# Nanobody mutations against an EthD family reductase

The nanobody covered a largely hydrophobic surface where helices met strands on its target, an EthD family reductase from Alteromonadales. All structures and outcomes here were computed, with a prediction rather than an assay deciding each comparison.

Target: MLRVAVMYPNTIDADFDFDYFQYDHLPLVKKAYQAHGLVNLEFDIAVSTTGDNKAPYLAIAYLSFKDMAAFMAAMKAEGKMVNADVKNYTSIKPTIQISKSATC

Starting nanobody: QVQLQESGGGLVQAGGSLRLSCAASGSTDSILFLGWYRQAPGKEREFVAGIDMLFYTYYADSVKGRFTISRDNDTVYLQMNSLKPEDTAVYYCAASANISSRDVDGMQYWGQGTQVTVSS

Structure prediction before any mutation:
């Protein structure tokens, strides 16, 4: 399983509309990619971290695809439209990690 | 094996505009980042603008607000507005199978380059 983590850094001047992200953006993402091999869509909203620091990320979206080919096909089909909606909830440029997910 | 072909370079007066194109072909399924780099005579090649496979865009400070990168399928475009003589350089299209570095050293595939000359 391929997992794409889209992580929004918690910076001092970060603007992030959590309601739009959860109730408008992520439903749009699910609808756009479900026909193109999206297996799962989950997200995290930051609560805390260890120590005296702030959580490093405000929010994280997790997109799961069967493999890299499915992910690339989804991006080719709908990635531009999905990205065009990001400005409606944040100006943050995310950190993106592409991983193989596994269970132990 | 990825091949990159630039086009759209030329001579333009200061304040003018040009649009560069880069067509990617071959094994493009693994390309996570496409970018434009430039090299002026006697200078090191430097990052100009890039776009990742999630369509996030990145710009050097010197071109922000003047240049716009976009992508349509396997073709990447650089719209260059409000051109200045210091934008004169050979512009190279480049690609990488990772998104960890936008620096010259992080690019795996390079085009042949297209000359952009901005006259006073």

Numbering ran sequentially along each chain, without an antibody scheme. The binder's CDR2, Met53 to Tyr58, made most of the starting interface, flanked by Leu32 of CDR1 and Ile99 of CDR3. Each round mutated the best design so far, the incumbent.

## Round 1: D29S, L32F, F55V

Relative to the starting design, this variant probably bound far worse. Binder Phe55 had rested against the target's helical Gly79, Lys80 and Asn83, and binder Leu32 against target Ile98, while binder Asp29 had grazed target Met72. No reliable pose emerged, so lost helix coverage was only a possible cause.

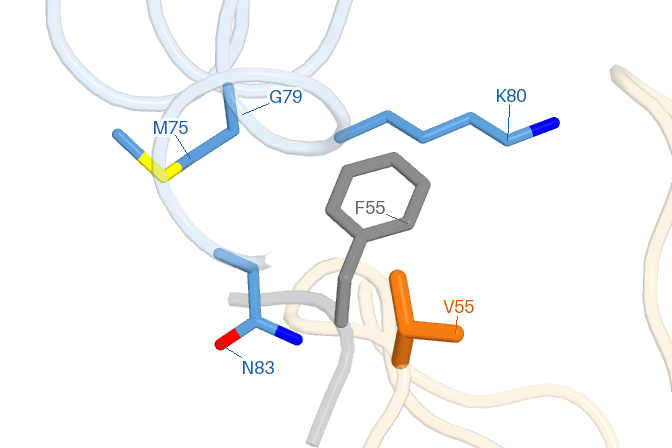
F55V is shown near target Met75, Gly79, Lys80 and Asn83, with the old side chain gray, the new orange and the target blue. The close-ups each come from a single predicted structure, whose polar contacts are dashed; a bond that most other predictions lack is treated as absent in the text.

## Round 2: D29I, F55T, I99L

The predicted change in binding was a large decrease, and the nanobody could not be placed with confidence. A small branched residue again replaced binder Phe55, though altering binder Ile99, which had touched target Ile96, may also have mattered.

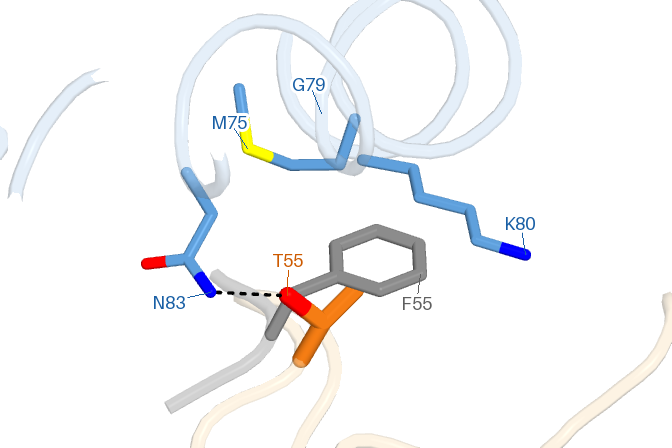
F55T is shown near target Met75, Gly79, Lys80 and Asn83.

## Round 3: M53H, Y56W

This pair likely disfavored complex formation strongly. Binder His53 still met target Phe71 and Met72, and binder Trp56 kept target Val86, Pro94 and Ile96 while adding Lys93. Binder Leu32 also gained target Met72, so the contacts did not explain the decline.

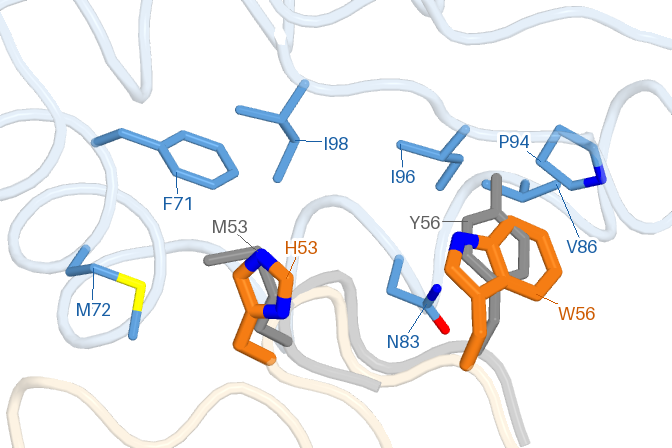
Y56W and M53H are shown with target Phe71, Met72, Val86, Pro94 and Ile96.

## Round 4: L32I, L54I, Y58K

These mutations greatly weakened the predicted association, leaving no dependable pose. Binder Leu54 had touched target Ile96 and made a backbone hydrogen bond to target Asn83. Binder Tyr58 had lain against target Lys93, where another lysine may have been repelled.

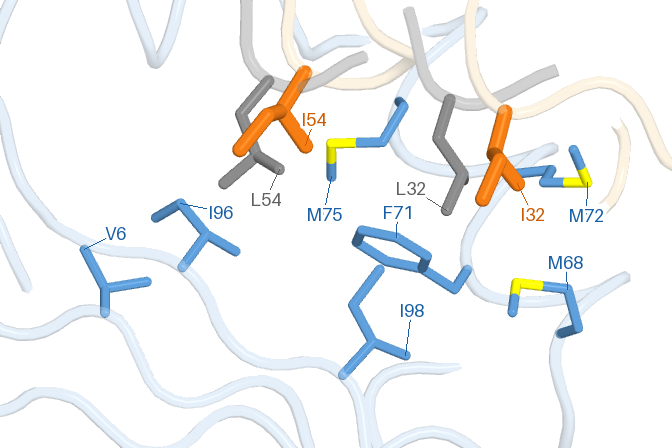
L54I and L32I are shown with target Phe71, Met72, Ile96 and Ile98.

## Round 5: F55L, Y56M, I99V

Relative to the incumbent, this variant probably bound far worse. Its placement was uncertain. All the replacements were hydrophobic, suggesting that greasiness alone could not replace the shapes that had fitted around target Gly79, Pro94 and Ile96.

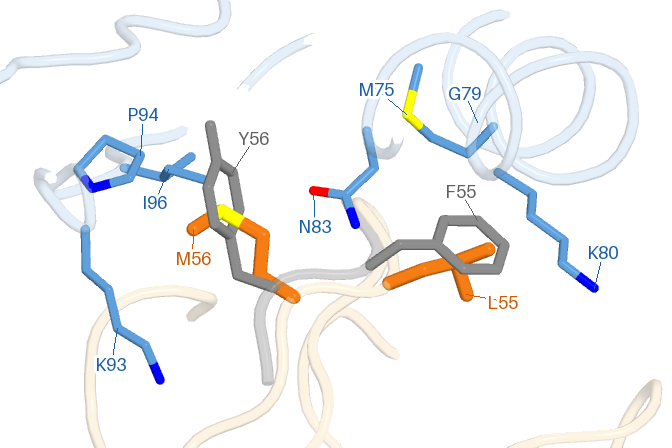
Y56M and F55L are shown with target Gly79, Lys80, Asn83, Pro94 and Ile96.

## Round 6: M53V, L54H, Y56S

Predicted binding fell steeply, with no convincing pose. Binder Leu54 and Tyr56 had both covered target Ile96, and polar replacements plausibly suited that nonpolar strand residue poorly.

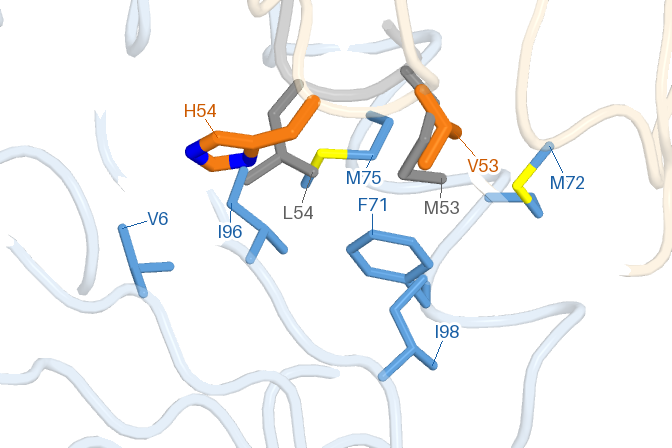
L54H and M53V are shown with target Phe71, Met72, Met75 and Ile96.

## Round 7: M53I, Y56F

This pair likely favored complex formation, and both mutations were carried forward. Binder Ile53 kept target Phe71 and Met72 and added Met75. Binder Phe56 held target Val86, Pro94 and Ile96 without the hydroxyl, while binder Tyr58 lost target Lys93. Either mutation could have improved the hydrophobic fit.

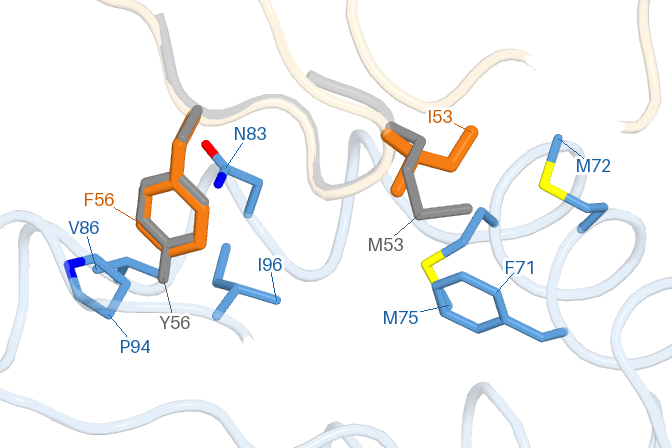
Y56F and M53I are shown with target Phe71, Met72, Met75, Val86, Pro94 and Ile96.

## Round 8: L54M, A97F, S100Q

These mutations strengthened the modelled association, and all entered the incumbent. Binder Met54 kept leucine's contacts and also reached target Val4, Val6, Phe71 and Met75, its flexible chain apparently fitting between strand and helix. Binder Gln100, unlike the serine, hydrogen-bonded to the backbone of target Pro94 and Ile96 and lay against Thr95 and Ile96. Binder position 97 made no lasting contact before or after. No mutation's share was isolated.

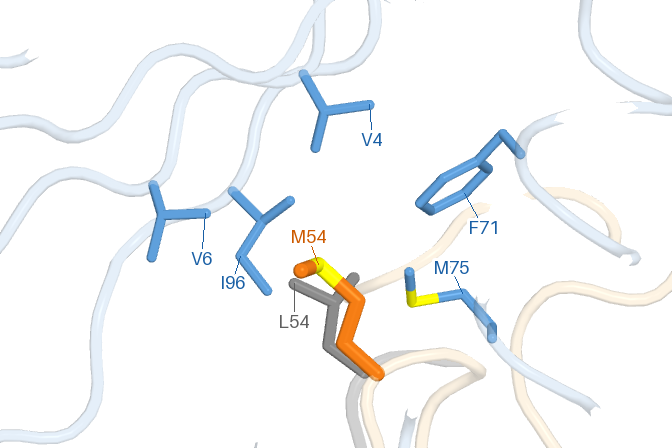
L54M is shown with target Val4, Val6, Phe71, Met75 and Ile96.

## Round 9: L32H, F55K, F56H

This variant probably bound far worse than the incumbent and had no trustworthy pose. Polar groups replaced binder Leu32, then against target Met72, and both CDR2 phenylalanines. Lost hydrophobic packing, or a positive charge near target Lys80, could have been responsible.

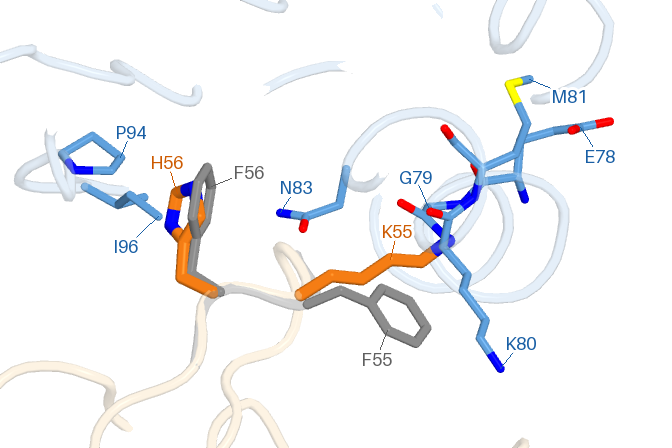
F56H and F55K, laid onto the earlier design's pose, are shown with target Gly79, Lys80, Asn83, Pro94 and Ile96.

## Round 10: T28M, L34M, S101D

The predicted change in binding was an increase, and all three mutations were kept. The contacts offered no explanation. Binder position 28 still only brushed target Met72, and binder positions 34 and 101 had no persistent target partner. Binder Ile53 lost target Met72, and a hydrogen bond from binder Thr57 to target Lys93 disappeared, although their backbone bond remained.

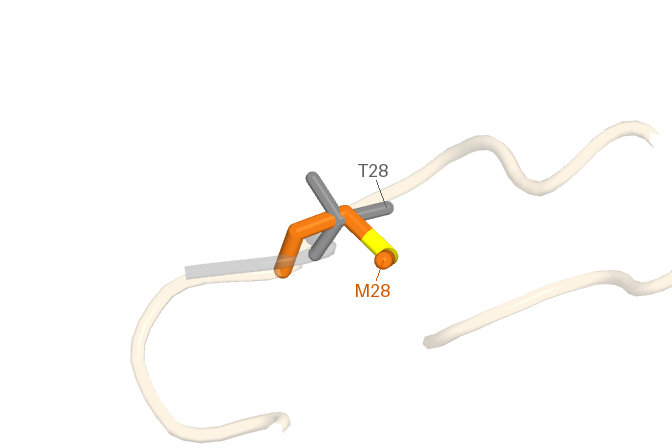
T28M is shown with no target residue close enough to draw.

## Round 11: L32Y, F55R, F56Y

This set likely disfavored complex formation strongly. Each new side chain kept its target neighbors and binder Ile53 regained target Met72, but binder Gln100 lost its bond to target Pro94 and its packing against Thr95 and Ile96. Added polarity may have been costly even where contacts survived.

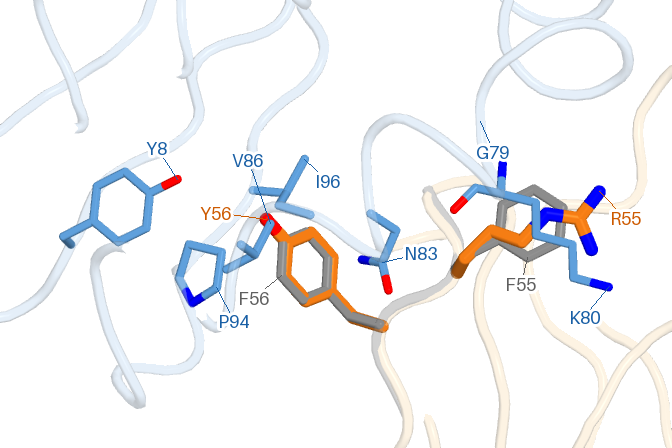
F56Y and F55R are shown with target Gly79, Lys80, Asn83, Val86, Pro94 and Ile96.

## Round 12: I53T, I99E

This pair weakened the predicted association. Binder Thr53 kept target Phe71 but lost Met75, and binder Glu99 scarcely reached target Ile96. Binder Gln100 lost the same contacts as in round 11. Reduced nonpolar coverage was a plausible cause.

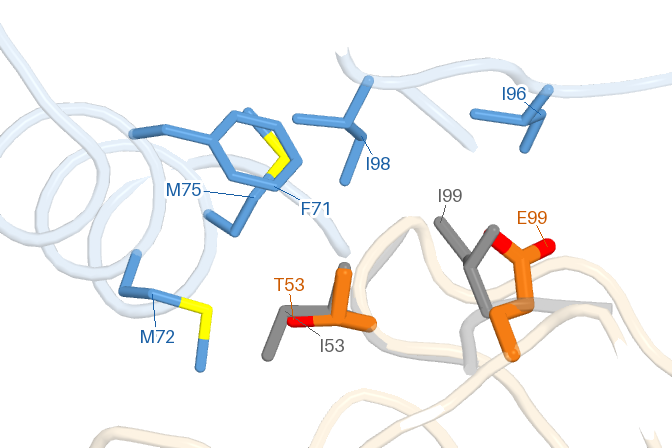
I53T and I99E are shown with target Phe71, Met72, Met75, Ile96 and Ile98.

## Round 13: F55M, F56D

Relative to the incumbent, this variant probably bound far worse. No reliable pose was found. Both rings were gone, and aspartate presumably matched the nonpolar patch of target Val86, Pro94 and Ile96 poorly.

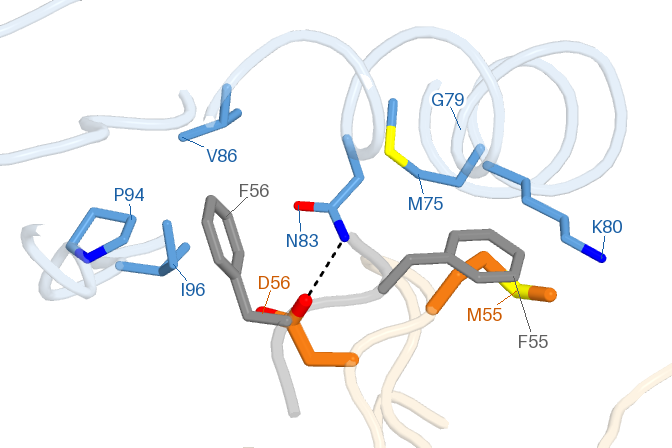
F55M and F56D are shown with target Gly79, Lys80, Asn83, Val86, Pro94 and Ile96.

## Round 14: S30T, I53R, T57I

Predicted binding was about unchanged, and the incumbent stayed. Binder Arg53 kept target Phe71 and Met75 and added Met72, perhaps using its long aliphatic stem. Binder Ile57 preserved the backbone bond to target Lys93, while binder Thr30 lost a glancing contact with target Met72.

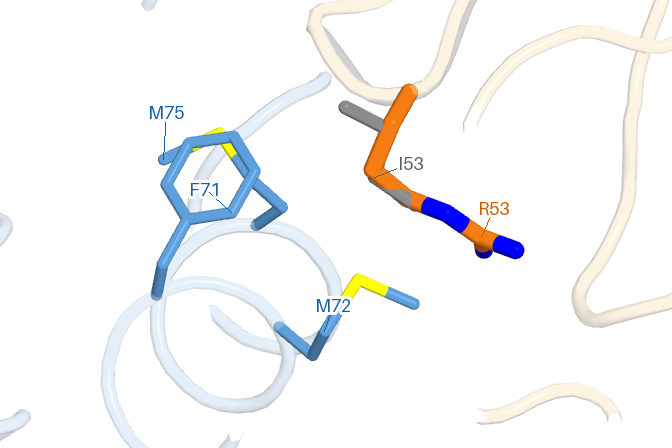
I53R is shown with target Phe71, Met72 and Met75.

## Round 15: L32F, F56V, T57M

These mutations likely disfavored complex formation strongly. Binder Val56 touched target Lys93 and Pro94 but no longer Val86 or Ile96, and binder Gln100 lost its bonds to the target backbone. Binder Met57 kept its backbone bond. The losses apparently outweighed the gains, which included binder Phe32 reaching target Met68 and Met72.

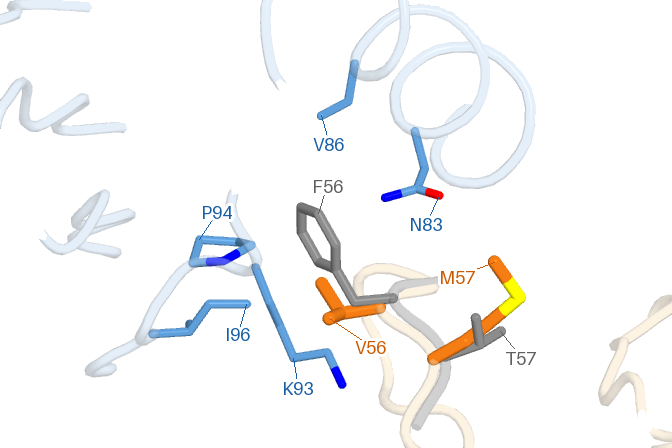
F56V and T57M are shown with target Asn83, Val86, Lys93, Pro94 and Ile96.

## Round 16: M28T, Q100N, Q108N

This set did not appreciably alter the predicted association and was not kept. Of glutamine's contacts, the shorter binder Asn100 retained only the bond to the backbone of target Ile96, suggesting that the rest were dispensable here. Binder Thr28 and Asn108 made no stable target contact, and binder Tyr58 regained target Lys93.

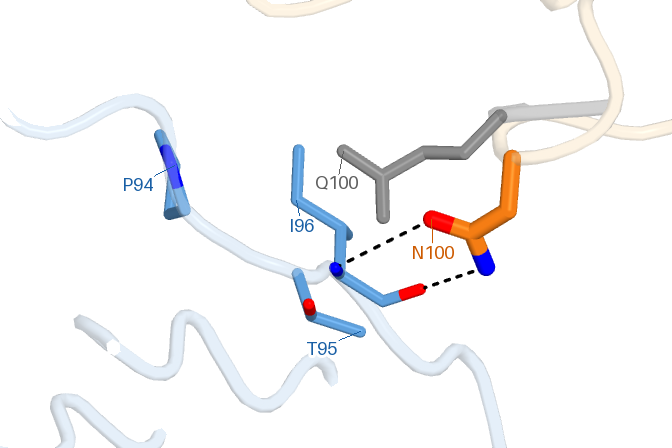
Q100N is shown with target Pro94, Thr95 and Ile96.

## Final design: T28M, L34M, M53I, L54M, Y56F, A97F, S100Q, S101D

The round 10 design was the best overall, with a confidently modelled interface and far better predicted binding than the start.

Final nanobody: QVQLQESGGGLVQAGGSLRLSCAASGSMDSILFMGWYRQAPGKEREFVAGIDIMFFTYYADSVKGRFTISRDNDTVYLQMNSLKPEDTAVYYCAASFNIQDRDVDGMQYWGQGTQVTVSS

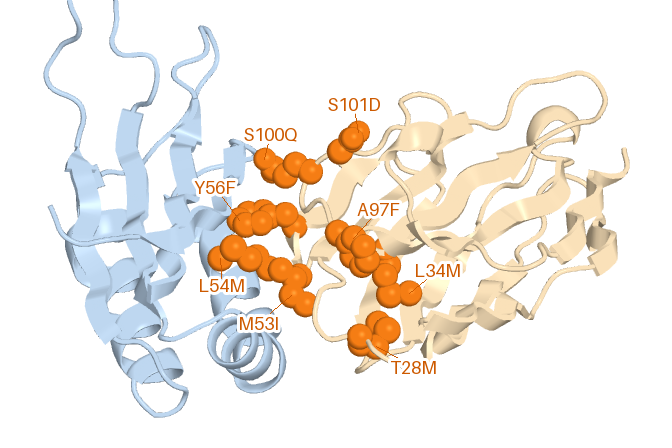
The final complex is shown with the target pale blue, the binder pale orange and the mutated side chains as orange spheres.

## What this target wanted from a binder

The predictions favored a hydrophobic CDR2. Binder Ile53 lay against target Phe71 and Met75, binder Met54 reached target Val4 and Val6, binder Phe55 covered the helix around target Gly79, and binder Phe56 covered target Val86, Pro94 and Ile96. Nonpolar binder Leu32 and Ile99 flanked this core, and an amide side chain at binder position 100 bonded to the target backbone. Binder position 53 also tolerated arginine, and position 57, which bonded through its backbone, tolerated isoleucine.

The predictions disfavored every variant that replaced binder Phe55 or Leu32, as well as those introducing small, polar or oversized residues at binder position 56 or a charge at 99. Because mutations always came in groups, these preferences for single positions remained inferences.